Mutating an antibody Fv against ThiS

The starting design is an antibody Fv that sits over the C-terminal tail of the thiamine biosynthesis protein ThiS from Bacillales. All structures and outcomes here are model predictions, and none comes from an experiment.

Target sequence: MGKTIDLNGKSYSVVPEVETVQQLLEHLELGNRILIVEKNKEILQKDSYDAPIMDRDQIEIIHFVGGG

Starting design: VH: QVHLQQSGAELLRPGTSVKMSCKASGYTFKLGLYGWTKQRPGHGLEWIGDIIPITDTINYNEKFKGKATLTADKSSSTAYMQFSSLTSEDSAIYYCARWDLPERLDLDVGYWGQGTSVTVSS VL: DIILTQDELSNPVTSGESVSISCRSSKSLLDSDGDNWLNWFLQRPGQSPQLLIYLASNRYSGVSDRFSGSGSGTDFTLEISRVKAEDVGVYYCQQTYKLPLTFGGGTKLEIK

Backbone model:
């Protein structure tokens, strides 16, 4: 019953405790980075990170080089 | 050609508010990150926060939470920063900067506005 | 918060010399993909900061090849060869690895 997603172009096996985009970011230790997320080619709004991760989702995590 | 134009210098009284602007031209406004940085003489550069208009993401330095409010107006391609409850410690130059949304293969990196000088009378 | 420490240069630099500017981070800036999330800026007198180096070692477009960045993890160096009058100003490092973003205290370059 495991989920497998495409994460930045690579197959990624999702552990059971990760159910949302926000939880994925926290699991990857990216919670405090400047980034945006595309889920199935749609840029997610920040208030939509509680969106569920589904088997075979395409997820792109895109980092900004700078800030300030 | 790309450009960031910041609003003009402000002379303000303590306890008031100010809203500074940063108008972007030559860019796709919503595909960028717009950051704000404070510079006081003798205090170096201090990050205030960033706004990403396409995701409505705002990140604040905790030190400026409740003090600074970042907004963006996509129709005018303008980012804004509002400071409330001004004190003399808010006297500084405030820079906005734009950072491009990175492509996986290419980076097009940031550009800084000319700065807005804020002076809060004692 | 990640603290970046930059040393002062002891003396003004002679035009044409090479100089190294250090930036030390209280925590590693190296991510799992092998990128170091550190930028270098120059602020010339009376001007806005300008980007020189991003991701520790990548020279920004239009920046002279006299500037090079190196280092990894916690220790980073900006090298300036054949220093010119136009290089006068304050050099800042910035980490973008973890919020809040932080800058080093700056290193002033003067020419005698």
């Amino acid at each position: 019953m495991g989920k497998t997603i495409d994460l930045n172009g690579k197959s990624y096996s999702v552990v059971p405790e990760v159910e949302t985009v926000q939880q994925l970011l926290e699991h990857l230790e990216l919670g405090n980075r400047i980034l945006i997320v595309e889920k199935n080619k749609e840029i997610l709004q920040k208030d939509s990170y509680d969106a569920p991760i589904m088997d075979r989702d395409q997820i792109e995590i895109i980092h900004f080089v700078g800030g300030g | 050609q790309v450009h960031l134009q910041q609003s003009g210098a402000e002379l303000l009284r303590p306890g008031t508010s100010v809203k500074m602007s940063c108008k972007a031209s030559g860019y796709t406004f919503k595909l960028g990150l717009y950051g704000w940085t404070k510079q006081r003489p003798g205090h170096g550069l201090e990050w205030i926060g960033d706004i990403i208009p396409i995701t409505d993401t705002i990140n604040y330095n905790e030190k400026f939470k409740g003090k600074a409010t970042l907004t963006a107006d996509k129709s005018s391609s303008t980012a804004y920063m509002q400071f409330s409850s001004l004190t003399s410690e808010d006297s500084a130059i405030y820079y906005c900067a734009r950072w491009d949304l990175p492509e996986r293969l290419d980076l097009d990196v940031g550009y800084w506005g000319q700065g807005t000088s804020v002076t809060v009378s004692s | 918060d990640i603290i970046l420490t930059q040393d002062e240069l002891s003396n003004p630099v002679t035009s044409g010399e090479s100089v190294s500017i250090s930036c030390r981070s209280s925590k590693s800036l190296l991510d799992s993909d092998g990128d170091n999330w550190l930028n270098w800026f120059l602020q010339r007198p009376g001007q806005s900061p300008q980007l020189l180096i991003y991701l520790a070692s990548n020279r920004y477009s239009g920046v002279s090849d006299r500037f090079s960045g190196s280092g990894s993890g916690t220790d980073f160096t900006l090298e300036i060869s054949r220093v010119k009058a136009e290089d006068v100003g304050v050099y800042y490092c910035q980490q973008t690895y973890k919020l809040p973003l932080t800058f080093g205290g700056g290193t002033k370059l003067e020419i005698k």

Numbering is sequential along each chain, and binder residues are marked VH or VL. The target's tail, F64 to G68, runs between the two domains, past VH W99 and VL L101, and ends against the VH framework. CDR-H2 and CDR-H3 cover target I36, I62 and F64, while CDR-L3 lies along target N32 to I34. Each variant is built on the best design so far, called the parent.

The VH R104S and VL K98L variant is set against the parent, and its predicted binding is indistinguishable. The serine gives up a salt bridge to target E60, while the leucine rests against target N32, which the lysine only grazed. Either the bridge is worth little or other contacts offset its loss. The parent stays.

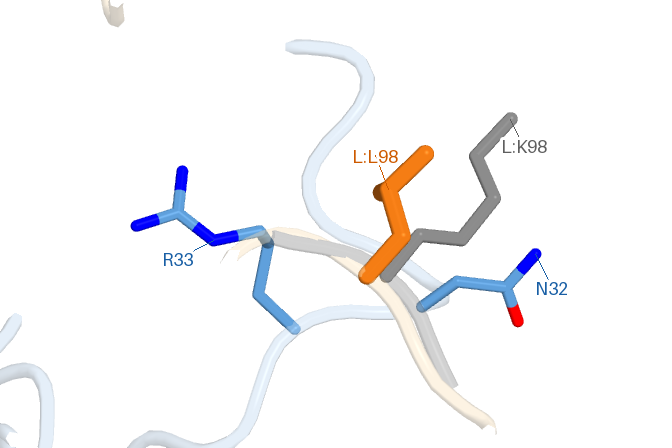
VL K98L is shown near target N32 and R33, with the old side chain gray, the new one orange and the target's residues blue. Each close-up shows one of several predicted models, with close polar atoms joined by dashes; the discussion ignores those that don't recur across predictions.

Introducing VH L31K and VL K98D leaves predicted affinity about the same. Neither residue at VH 31 keeps steady contact with the target, and the aspartate only brushes target N32 and R33. Both sites seem too peripheral for charge to matter much, and neither mutation is kept.

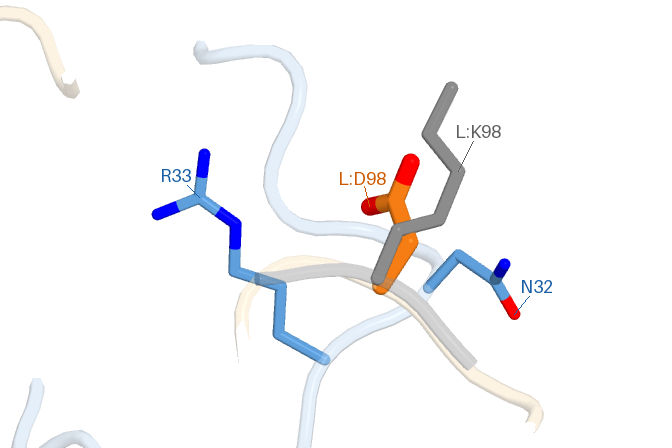
VL K98D is shown near target N32 and R33.

For VH W99N with VL W37Q, the predicted binding outcome is a loss. The asparagine still lies along target V65 to G67 and adds a hydrogen bond to the G67 backbone. The glutamine keeps target R33 but loses the tryptophan's contacts with H63 and V65. Backbone bonds to the tail from VH D50 and VL T96 also disappear. Aromatic surface probably helps seat the tail, though the two losses cannot be separated. The pair is dropped.

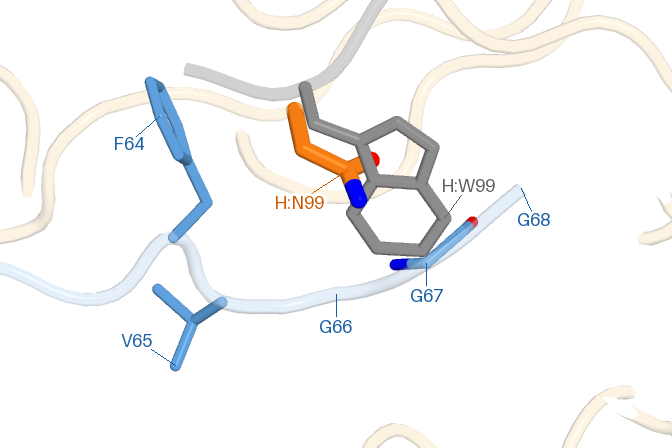
VH W99N is shown with target F64 to G68.

Compared with the parent, VH R104K with VL L101F is inferior in modelled binding and is discarded. The lysine loses the bridge to target E60. The phenylalanine touches target I34 and G67 as the leucine did, while VH W36 loses its backbone bond to target G68. Since losing the bridge was tolerated earlier, added bulk beside the tail is the likelier cause.

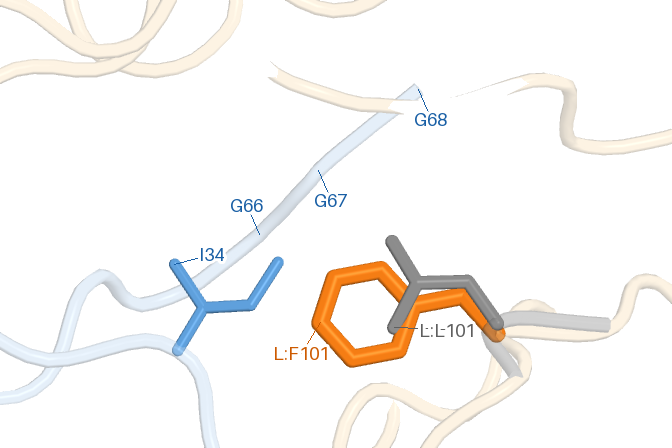
VL L101F is shown with target I34 and G66 to G68.

Making VH W99Y and VL Y97F keeps computed affinity level, so the parent is unchanged. The new tyrosine gives up target V65, stays against G66 and G67, and hydrogen-bonds to the G67 backbone. VL 97 bonds to target R33 through its own backbone, with or without the hydroxyl. A smaller ring at VH 99 apparently serves against glycines, which leave their flat peptide groups exposed.

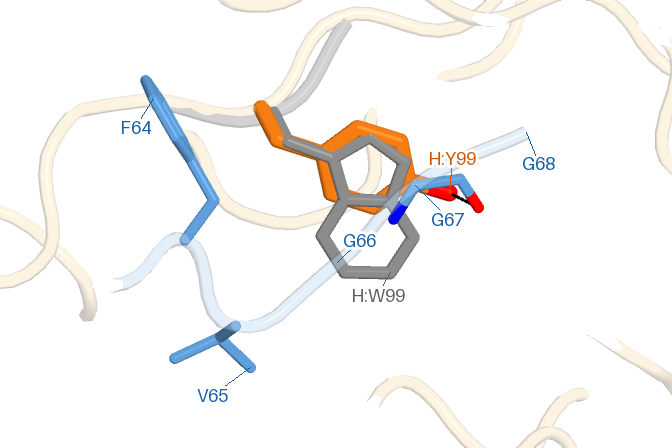
VH W99Y is shown with target F64 to G68.

The predicted result for VH D50S with VH R104N is a wash. The serine bonds to the backbone of target G67 where the aspartate bonded to G68, and nearby framework contacts rearrange. The asparagine loses target E60, again suggesting that this salt bridge is dispensable. Neither mutation carries forward.

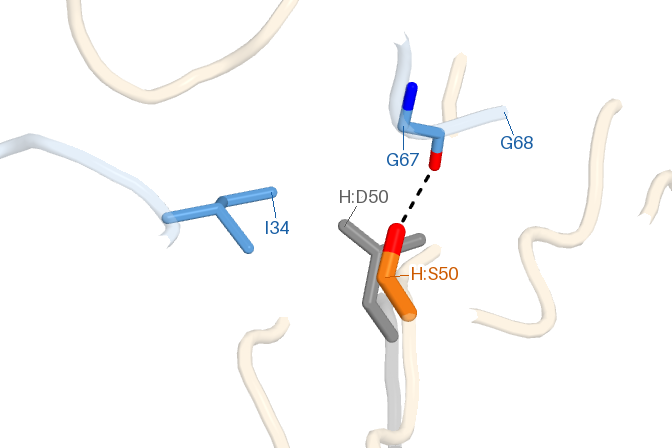
VH D50S is shown with target I34, G67 and G68.

The VH G35V and VL K98P variant is predicted to bind less well than the parent, which stays. Valine presses against target G68 and proline against target N32, both previously glancing contacts. However, target G68 loses its hydrogen bonds to VH W36 and D50 and its contact with VH W47. The valine may crowd the tail's tip, although the proline could also strain its loop.

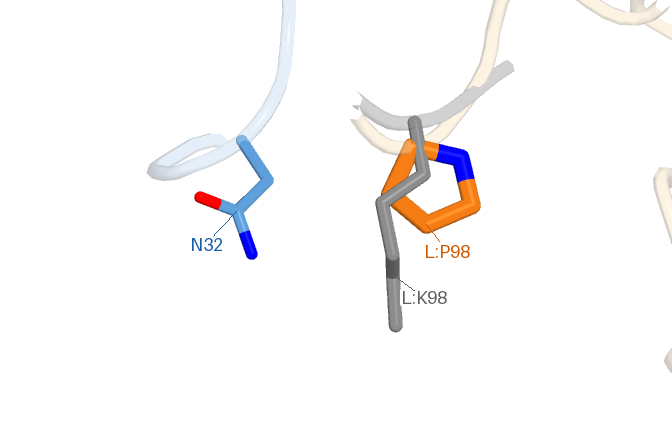
VL K98P is shown beside target N32.

Introducing VH P102L and VL Y97L raises predicted affinity. The proline lay against target I62 to F64; its replacement touches target V65 and pairs backbone to backbone with target H63. VH D100 gains a similar bond to target V65. Proline lacks an amide hydrogen, so removing it plausibly lets CDR-H3 pair with the target like a strand. VL L97 keeps the bond to target R33 and adds packing there, so it may share the credit. This variant becomes the parent.

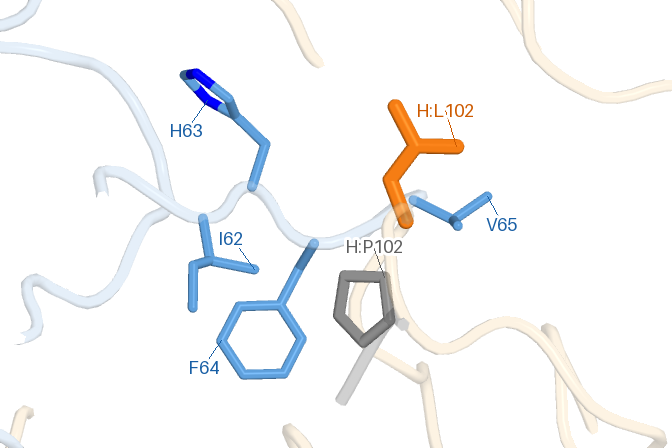
VH P102L is shown with target I62 to V65.

Against this new parent, VH D100M with VL L101T is a computed loss in binding. The methionine retains the backbone bond to target V65 and adds packing on it. The threonine, however, loses the leucine's contact with target G67 and scarcely reaches I34. A polar side chain may line this spot poorly, though the methionine could also be responsible. Both are dropped.

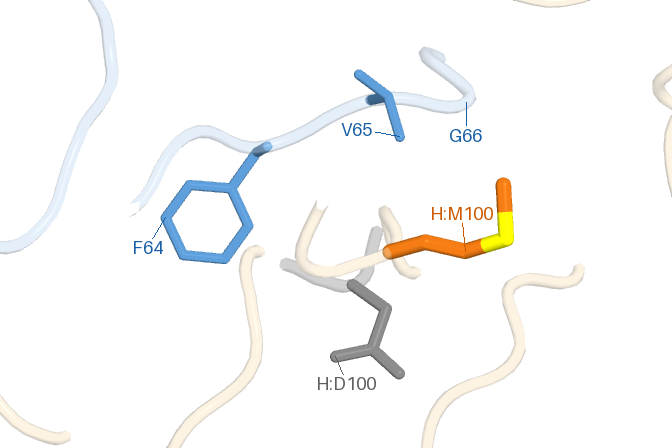
VH D100M is shown with target F64 to G66.

The VH T55P and VH R104N variant matches the parent in predicted binding and is not adopted. Proline loses the threonine's backbone bond to target K46, but extends its packing from target I36 to I43, L44 and Q45, perhaps an even trade. VH 104 has no steady target contact in either this parent or the variant.

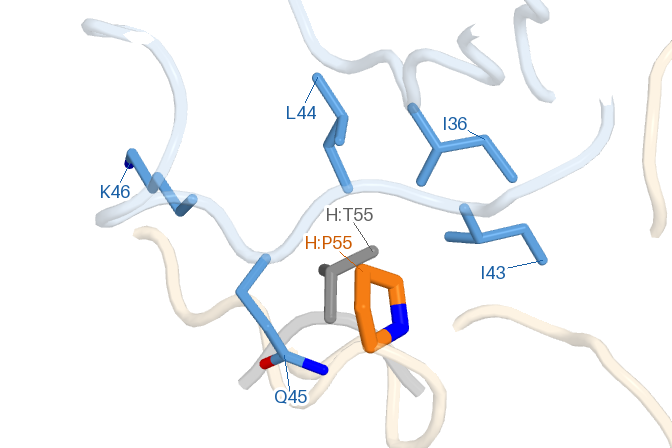
VH T55P is shown with target I36 and I43 to K46.

Adding VH D56G and VL W37F increases expected affinity. The aspartate only skimmed target Q45 and K46, and the glycine skims K46 alone. The phenylalanine keeps target R33 and H63 but lets go of V65, whose backbone gains a bond from VL T96. These contacts do not clearly explain the gain; glycine may ease the CDR-H2 turn, or the smaller ring may let the tail settle. Both mutations join the parent.

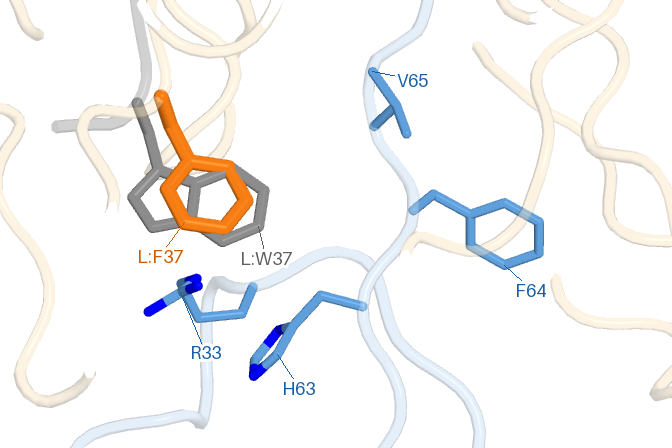
VL W37F is shown with target R33 and H63 to V65.

For VL T96A with VL L101V, the modelled binding outcome is a gain, and both carry forward. Alanine stays against target G66 but cannot make the threonine's bond to the target V65 backbone, which VL N39 now supplies. Valine keeps target G67 and releases I34. Small nonpolar side chains seem to suit the glycine tail. Valine is shaped much like the threonine tried at VL 101, hinting that polarity matters as well as size.

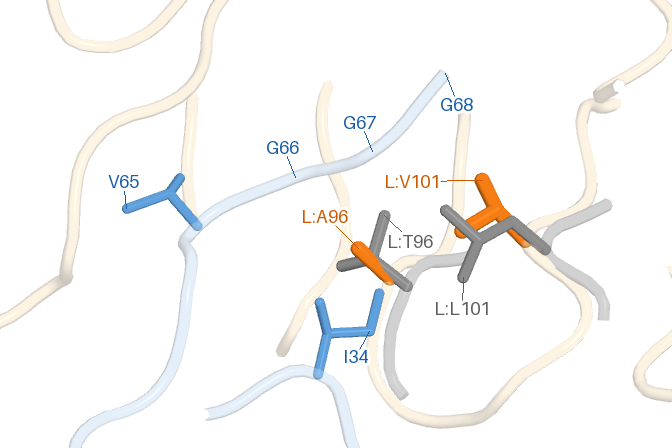
VL T96A and VL L101V are shown with target I34 and V65 to G68.

Set against the parent, VL L55F with VL V101Y is far inferior in predicted binding and is rejected. VL 55 touches target V65 either way. The tyrosine reaches target I34 and G66 as well as G67, while VH V109 loses target V65. As with phenylalanine at VL 101, a ring probably takes up room the tail needs, though added bulk at VL 55 may contribute.

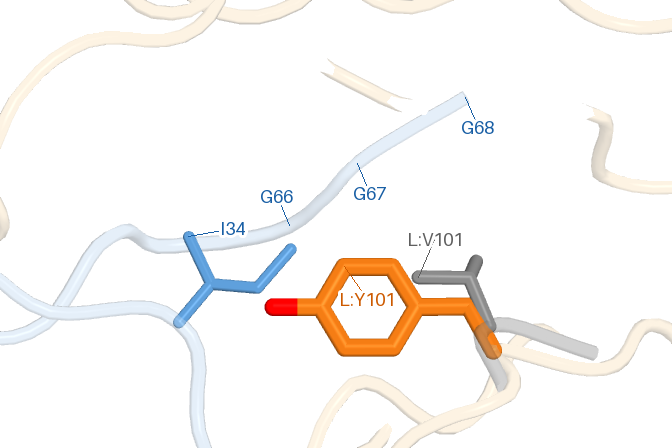
VL V101Y is shown with target I34 and G66 to G68.

Introducing VH L33I and VL F37Y lowers computed affinity, so the parent stands. The mutated positions keep their contacts with target F64 and H63, respectively. Farther off, target G68 trades hydrogen bonds with VH D50 and W99 for bonds with VH W36 and T37. The tip may have shifted, but the contacts do not reveal which mutation costs more.

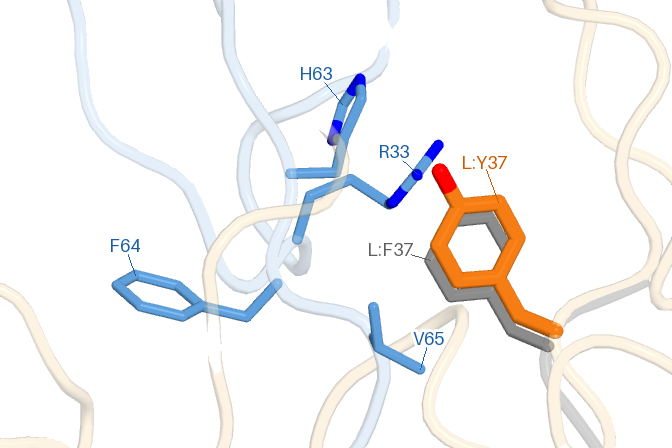
VL F37Y is shown with target R33 and H63 to V65.

The predicted binding outcome for VH L33F with VH L101Y is a loss, and neither is kept. The phenylalanine adds target I34 and G67 to the existing F64 contact. The tyrosine holds target I62 and F64 but loses I36, and VH I52 shifts from target F64 to I36. The rings may disturb a hydrophobic patch that the leucines already fit.

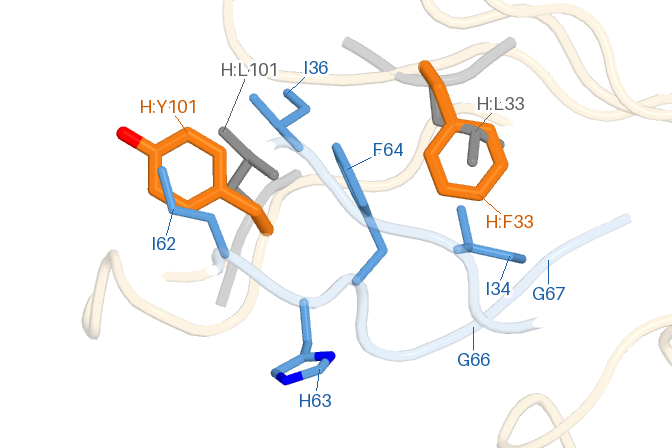
VH L101Y and VH L33F are shown with target I34, I36, I62, F64 and G67.

The best design overall carries VH D56G and P102L with VL W37F, T96A, Y97L and L101V. It is predicted to bind far better than the start, and its interface is modelled with confidence.

Final design: VH: QVHLQQSGAELLRPGTSVKMSCKASGYTFKLGLYGWTKQRPGHGLEWIGDIIPITGTINYNEKFKGKATLTADKSSSTAYMQFSSLTSEDSAIYYCARWDLLERLDLDVGYWGQGTSVTVSS VL: DIILTQDELSNPVTSGESVSISCRSSKSLLDSDGDNFLNWFLQRPGQSPQLLIYLASNRYSGVSDRFSGSGSGTDFTLEISRVKAEDVGVYYCQQALKLPVTFGGGTKLEIK

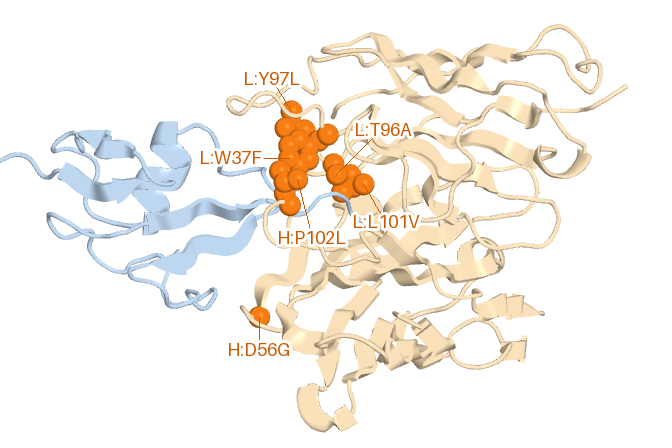
The whole final complex is shown with the target pale blue, the binder pale orange and the side chains that differ from the start as orange spheres.

The predictions favor a binder that holds this target's tail by its backbone and leaves it room. VH D100 and L102 pair with target V65 and H63, while VL N39, VL Q94, VH D50 and VH W99 supply hydrogen bonds along the tail. Around the glycines, the favored lining is an aromatic at VH 99, glycine at VH 35, and small nonpolar residues at VL 96 and 101. Leucines at VH 33 and 101 suit the patch formed by target I36, I62 and F64. At the edges, the favored set includes VL F37 against target H63, VL L97 against target R33 and VH G56 near target K46.

The predictions argue against proline at VH 102, an aromatic or threonine at VL 101, glutamine or tyrosine at VL 37, and extra bulk near the tail's tip or the hydrophobic patch. Charge at VH 104 or VL 98 appears to matter little. Because the mutations come in pairs, each single-position preference is an inference, but together they favor a snug, uncrowded groove with partners for the tail's exposed backbone.